Substitutions in an antibody Fv designed against a halobacterial Hth domain-containing protein

The target was an Hth domain-containing protein from Halobacteria, with the sequence: MGNPERDNETGKFTVKYPREDFLEAIRKNGGMAGTSDIAESIGVIRETAYKKLKRMEEDGEVNSQRVGNSLVWTIEGHSEE

The starting heavy chain (HC) and light chain (LC) variable domains, each numbered sequentially, were: VH: QVQLVQSGAEVKKPGSSVKVSCKASGGSFSKSRYSWVRQAPGQGLEWMGWILPNRDKTNYAQKFQGRVIITADESSNTAYMELNSLKSEDTAVYYCAKYIRKGDPDSDDYDDEISEIWGQGTMVTVSS VL: DIVLTQTPLSLPVSLGDQASISCRSSQSIVHPDEEIDLHWYLQKPGQSPKLLIYKVSNRVSGVPDRFSGSGSGTDFTLKISRVEAEDLGVYFCSQAEGTSSITFGAGTKLELK

The two are predicted to dock like this:
């Protein structure tokens, strides 16, 4: 898991998880994983995983598809191997 | 300072195509999402699609699927929107807009500042 | 597509009035443990639209604190606590449910009585 870091402006601990850890969590779940499964693999609450994954989607690293009230995440370009 | 400068106004005949350019300066071109939005005279805003240049990934509004092509040229920091099979109802001002998120991309801090920068708009008039 | 209905379509005010603009979505855009992609724009006469509020309630840097956004479910509101001349123009709400579809409300024209 990543190491906690304190945000100097707020005094809060910000846990740093490299984007590669999220990609690996998706791979370990068969290349397609729900937000809750990724959160469990990383060791964060679901809301935290969602926000990181949305930032990664904005940057084009992952894609999402809604299934009911949940999002399912895949790696950009990975499914065509 | 981020700026988006669009190509000049165009007058087109029905059935033809138009390609509008949007040249970006300042900030990263390839990692930013660019949206195209149009506004017919006296009307509201209508989203057409977006591109993420570093992935050459596009997403189009269903209304325009099959008629719009959004591309990007990283060497010139320019996004393009091409609209085919023009009709009189395509007469509008066409805007490009750049989504900007400031903050550490590796952080799990969700308090990043968000903004958008819009181009000046390009008037496209479709008339016979 | 999710339809956003804005009311009123025209909002005449005097300077210093409080203004309230409603945006209603045709279906809920709220999901458990997710941010709500509901945004507000101002288009002043002769200008491009400008993002004011993102994700319901977050002001873009430089937007005065007299602008506030709120809401959940299908009902969202933009409030201006004291209208100034620079606030006049057309306000649009937008939604970006999942990035697959982006739609705008028809606009609310904030204008002097």

All structures and changes in binding described here were computed, not measured.

The first design combined HC Y99F, R101E, D104Y and P105L, and its predicted interaction with the target suffered greatly. In the starting design, HC Y99 hydrogen-bonded to target E58, and HC R101 formed salt bridges with target E58 and D59. HC D104 paired with target K16, and the HC P105 backbone bonded to target R19. The variant could not be placed reliably. Losing a hydroxyl and two complementary charges from CDR-H3 was a plausible cause, but no single substitution could be blamed.

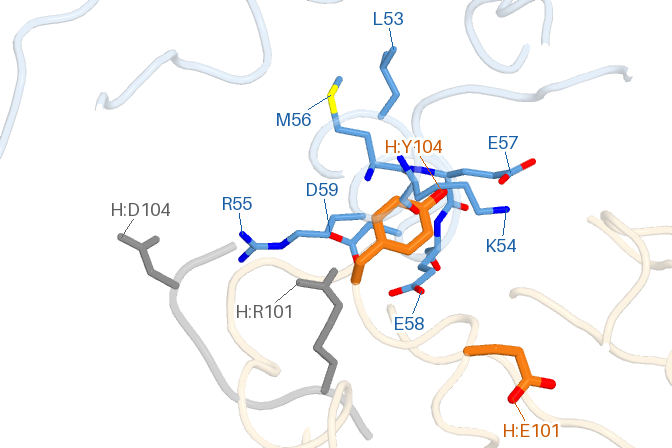
HC R101E and D104Y are overlaid on the earlier pose near target K54, R55, E58 and D59, with old side chains gray, new ones orange and target residues blue. Only one of the repeated predictions is pictured each time, with dashes for its possible hydrogen bonds; the text counts only contacts that most of the models share.

As a variant of the working design, still the starting Fv, HC D112N was a weaker predicted binder. The aspartate had formed a salt bridge with R55 on a target helix, and the binding geometry became uncertain without it. Asparagine is similar in size but neutral, suggesting that the charge mattered.

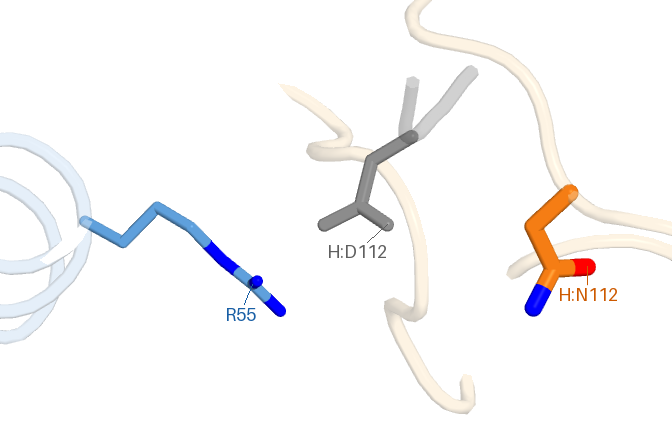
HC D112N is overlaid on the earlier pose beside target R55.

For HC D109G, binding was expected to be much weaker than that of the working design. The aspartate had only grazed target T14, and the variant had no dependable binding mode. So slight a contact did not explain the loss, although glycine may have loosened CDR-H3.

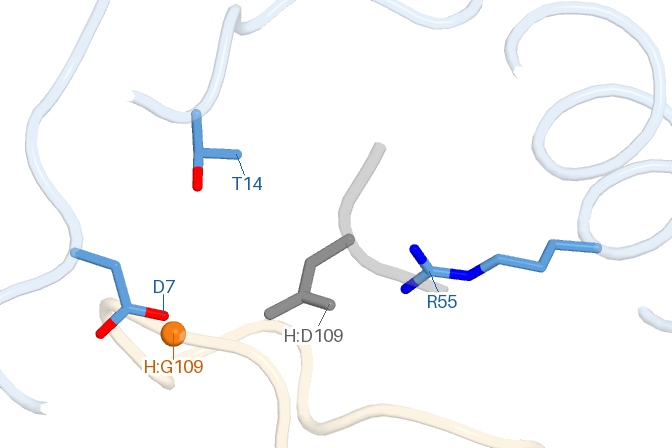
HC D109G is overlaid on the earlier pose near target D7, T14 and R55.

Under HC R101K, predicted binding was much worse. The arginine had lain against target R55, despite their like charges, while bridging target E58 and D59. Lysine preserved the charge but gave no trustworthy complex. The site probably favored the flat guanidinium group, which can stack on another arginine and donate hydrogen bonds in several directions.

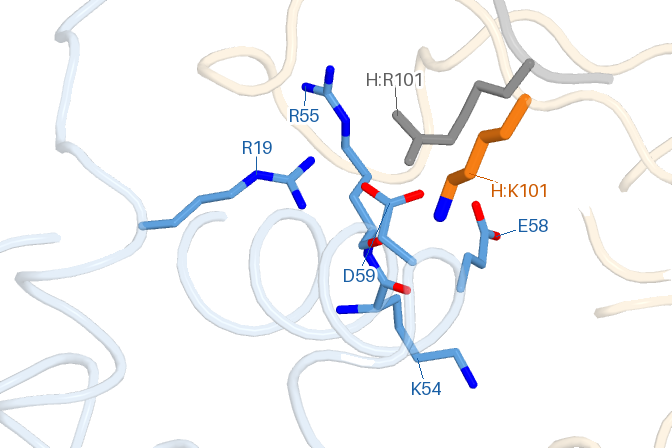
HC R101K is overlaid on the earlier pose among target R19, R55, E58 and D59.

The next design carried HC D112P, which sharply worsened modelled binding and left the docking unresolved. Like asparagine, proline could not retain the salt bridge to target R55. Its greater cost may have reflected the added constraint on the loop backbone.

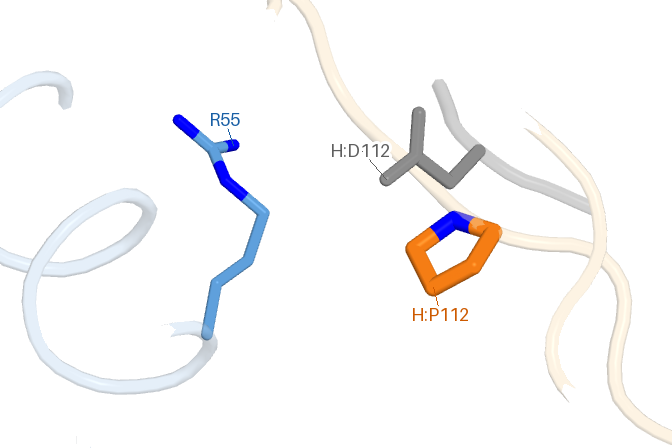
HC D112P is shown with target R55.

HC D106H seemed to diminish predicted affinity. The aspartate had paired with target R19, and no reliable contacts could be assigned to the histidine. A bulkier, largely neutral ring was presumably a poorer partner for that arginine.

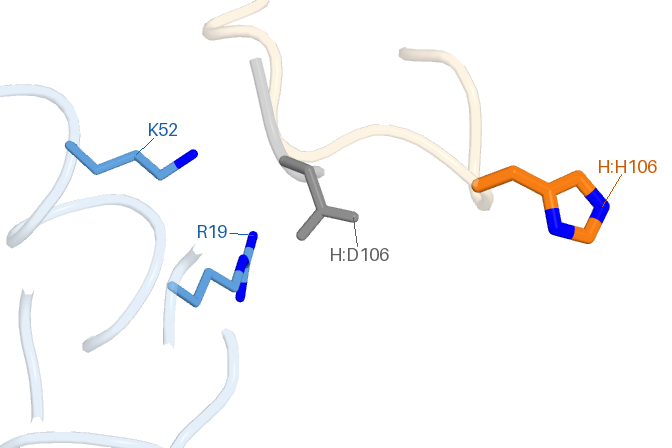
HC D106H is overlaid on the earlier pose near target R19 and K52.

The modelled interaction between the target and the HC S107E variant was essentially unaffected. The serine had bonded to target K52 through its backbone, whereas the glutamate made no lasting contact. Elsewhere, HC D106 settled against target V15 and the LC P32 backbone bonded to target R46, possibly offsetting the loss. The substitution was not kept.

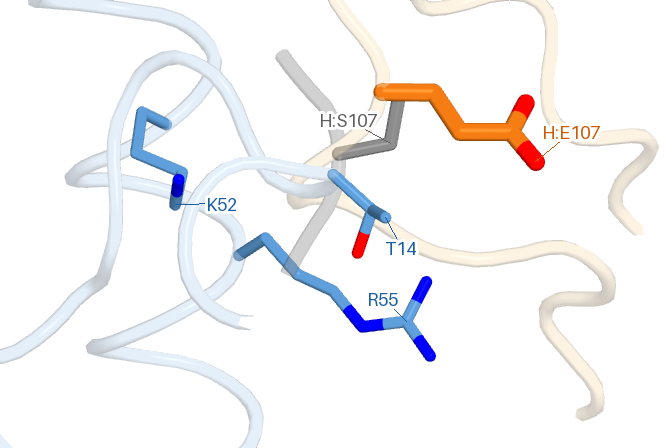
HC S107E is shown near target T14, K52 and R55.

Relative to the working design, HC R101W was predicted to be a weaker binder, and its position on the target was uncertain. Tryptophan cannot form the salt bridges to target E58 and D59. It cost less than lysine had, perhaps because a flat ring could mimic some of the arginine's packing on target R55.

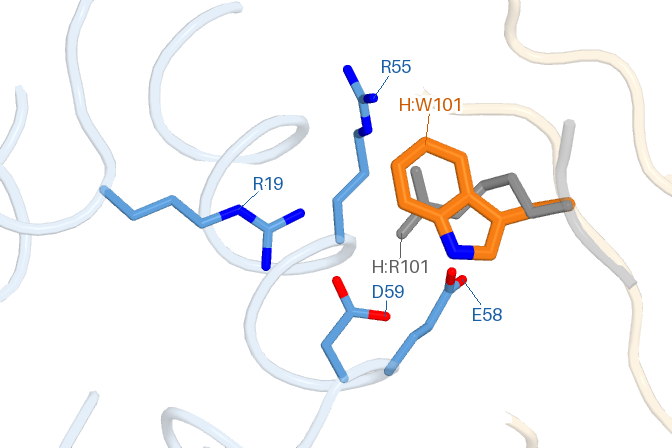
HC R101W is overlaid on the earlier pose among target R19, R55, E58 and D59.

With HC R101P, binding was expected to fall far below that of the working design. No credible arrangement of the complex emerged. Proline offered neither the charge nor the reach to engage target E58 and D59, and it may also have distorted CDR-H3.

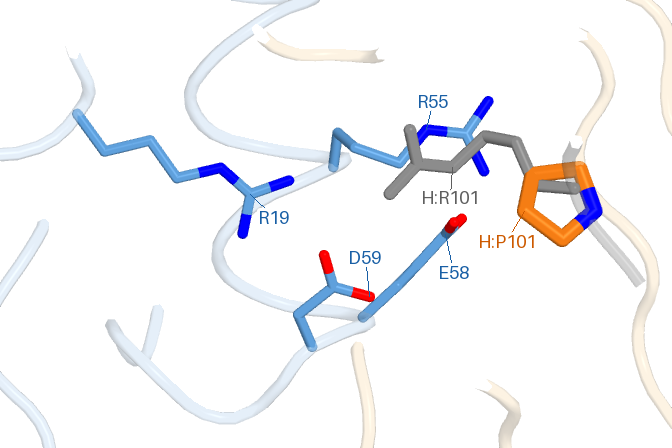
HC R101P is shown with target R19, R55, E58 and D59.

Under LC G98R, computed binding to the target was better. The glycine in CDR-L3 had made no persistent contact, whereas the arginine hydrogen-bonded to the backbone of S64 in a target strand. HC R55 also gained a salt bridge with target E61. The long side chain apparently reached a backbone group that had gone unused, and this variant became the working design.

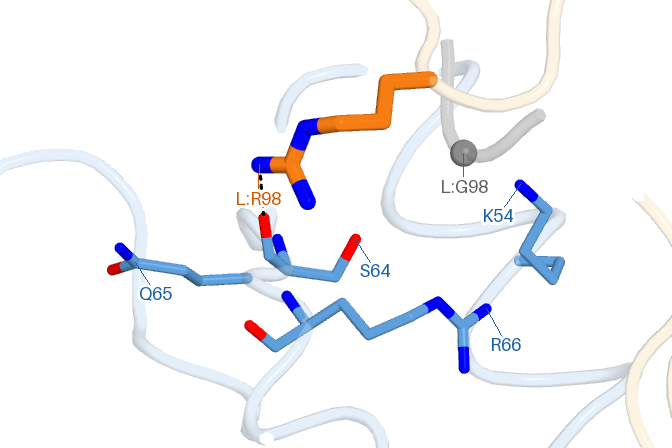
LC G98R is shown near target K54, S64, Q65 and R66.

HC Y110D, made on that background, left predicted binding about the same. The tyrosine had rested against target R55, and the aspartate instead formed a salt bridge with target K51. HC R55 traded its bridge with target E61 for a bond to the target G60 backbone, while HC R33 and LC E35 lost hydrogen bonds to target E58 and Y50, respectively. Gains and losses appeared to cancel, and the working design was unchanged.

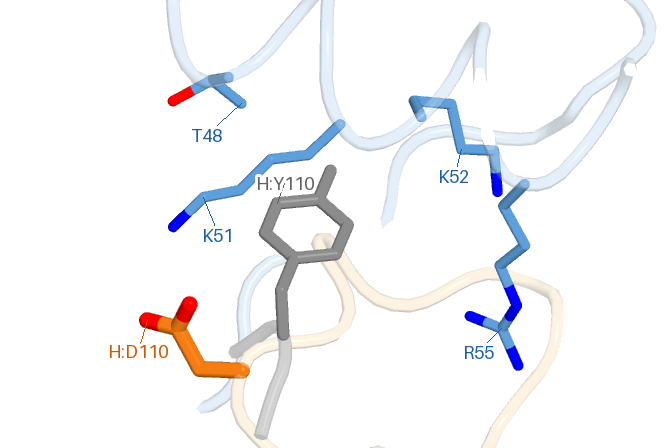
HC Y110D is shown among target T48, K51, K52 and R55.

HC D111Q appeared to lower the modelled affinity and was not retained. Both side chains only brushed target R55, and HC R55 again shifted from target E61 to G60. These contacts did not clearly explain the decline, although removing an acid near a basic helix may have weakened longer-range attraction.

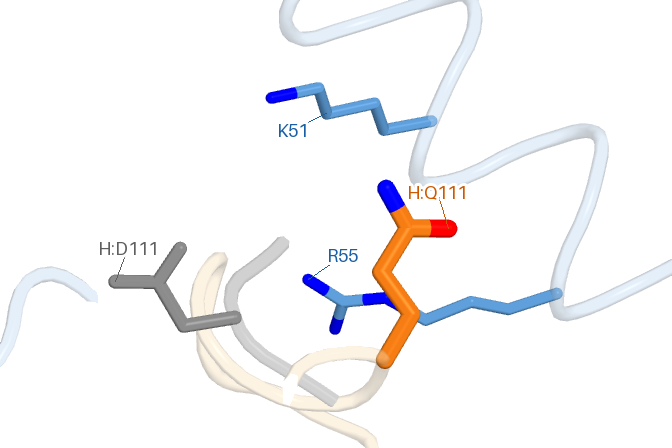
HC D111Q is shown near target K51 and R55, with the earlier binder overlaid on the new pose.

The next design combined HC R55K and Y110D with LC D33R and S100K, and its predicted interaction with the target benefited. LC S100 had lacked a stable contact, but the lysine formed a salt bridge with target E57 and hydrogen bonds to target N63 and the S64 backbone. HC D110 again paired with target K51, and HC K55 lay against target G60, giving up the bridge to E61. LC R33 pressed against target R46 despite their like charges, where the aspartate had made only glancing contact. Elsewhere, LC E35 gained a salt bridge with target K54.

The new contacts of LC K100 offered a plausible explanation, but only HC Y110D had been tested alone, with no net effect. All four substitutions entered the working design.

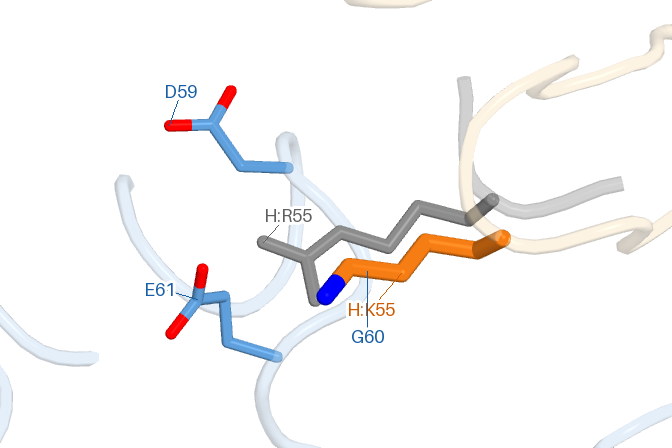
HC R55K is shown beside target D59, G60 and E61.

As a variant of this working design, LC I29P was a stronger predicted binder and was carried forward. Neither residue made sustained contact with the target, but their CDR-L1 neighbors rearranged. LC V30 met target N69, LC H31 moved from target R66 to R46, and LC E34 gained a salt bridge with target R46. The like-charge approach of LC R33 to target R46 disappeared, as did a bridge between HC D106 and target K52. Proline therefore probably acted indirectly, by shaping the loop.

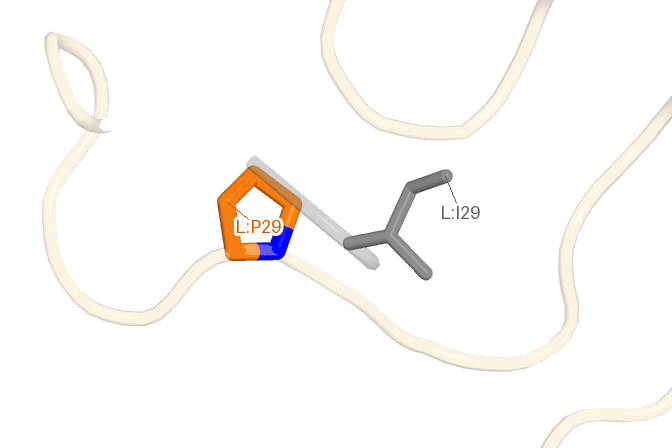
LC I29P is shown with the earlier binder overlaid on the new pose, with no target residue close enough to draw.

For the design combining HC S107R and D108N with LC E34F and K55R, binding was expected to be much weaker than that of the working design. HC R107, like the serine, only skimmed the target, but brought a positive charge near target K16, K52 and R55. HC N108 lost the aspartate's backbone hydrogen bond with target V15 and lay against target Y17, T48 and K52. LC F34 kept contact with target Y50 but replaced the salt bridge to target R46 with packing, and LC R55 remained near the like-charged target K54. Removing two acids and adding a base probably suited this basic surface poorly, although the individual effects were not separated. None was kept.

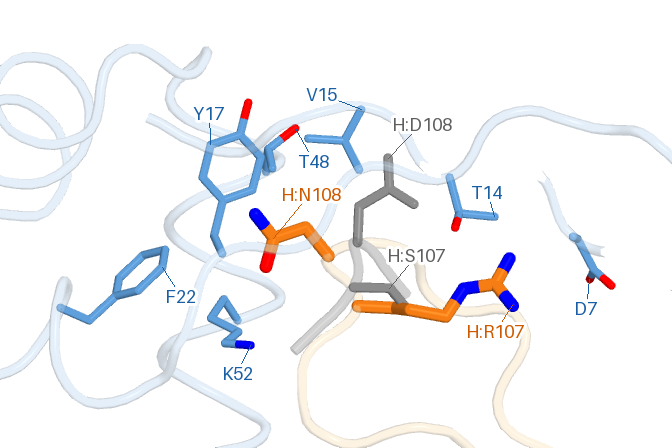
HC S107R and D108N are shown near target T14, V15, Y17, T48 and K52.

Under HC R101E alone, predicted binding was far worse than that of the working design, and the complex could not be modelled with confidence. Glutamate would relieve the like-charge proximity to target R19 and R55, but would face target E58 and D59 with a repelling charge. This suggested that the same substitution had contributed to the loss in the first design.

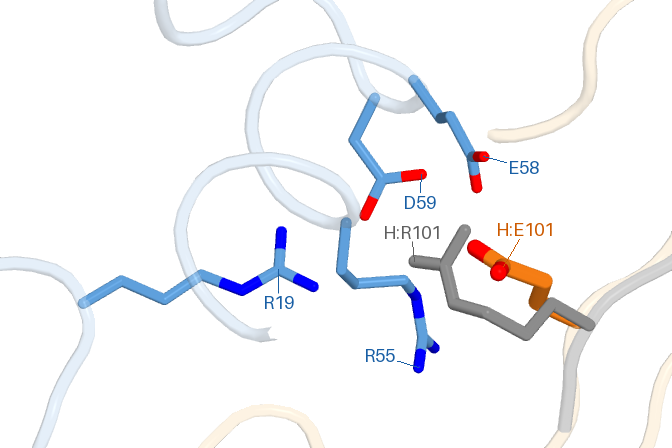
HC R101E is shown with target R19, R55, E58 and D59.

The best design overall carried HC R55K and Y110D with LC I29P, D33R, G98R and S100K. It was predicted to bind far better than the starting Fv, with a confidently modelled interface.

Its sequences were: VH: QVQLVQSGAEVKKPGSSVKVSCKASGGSFSKSRYSWVRQAPGQGLEWMGWILPNKDKTNYAQKFQGRVIITADESSNTAYMELNSLKSEDTAVYYCAKYIRKGDPDSDDDDDEISEIWGQGTMVTVSS VL: DIVLTQTPLSLPVSLGDQASISCRSSQSPVHPREEIDLHWYLQKPGQSPKLLIYKVSNRVSGVPDRFSGSGSGTDFTLKISRVEAEDLGVYFCSQAERTKSITFGAGTKLELK

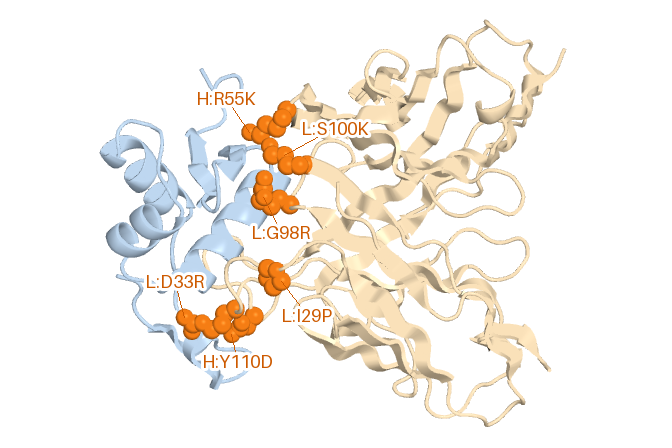
The whole final complex is shown with the target pale blue, the binder pale orange and the side chains that differ from the start as orange spheres.

Overall, the predictions favored a binder matched to two oppositely charged regions of the target. At target E58 and D59, they favored arginine at HC 101, supported by hydrogen bonds to E58 from HC Y99 and R33. Beside this patch, they favored long basic side chains at LC 98 and 100, reaching target E57, N63 and S64. The basic region called for acids: HC D104 for target K16, HC D109 and D112 for target R55, and LC E34, E35 and D37 for target R46 and K54. HC D106 and D108 made backbone bonds along target V15 to R19, HC 110 tolerated either tyrosine or aspartate, and proline was preferred at LC 29. The changes to avoid were replacing HC R101, even with lysine, removing the aspartates at HC 106, 109, 111 or 112, and placing proline or glycine at the CDR-H3 positions where they were tried.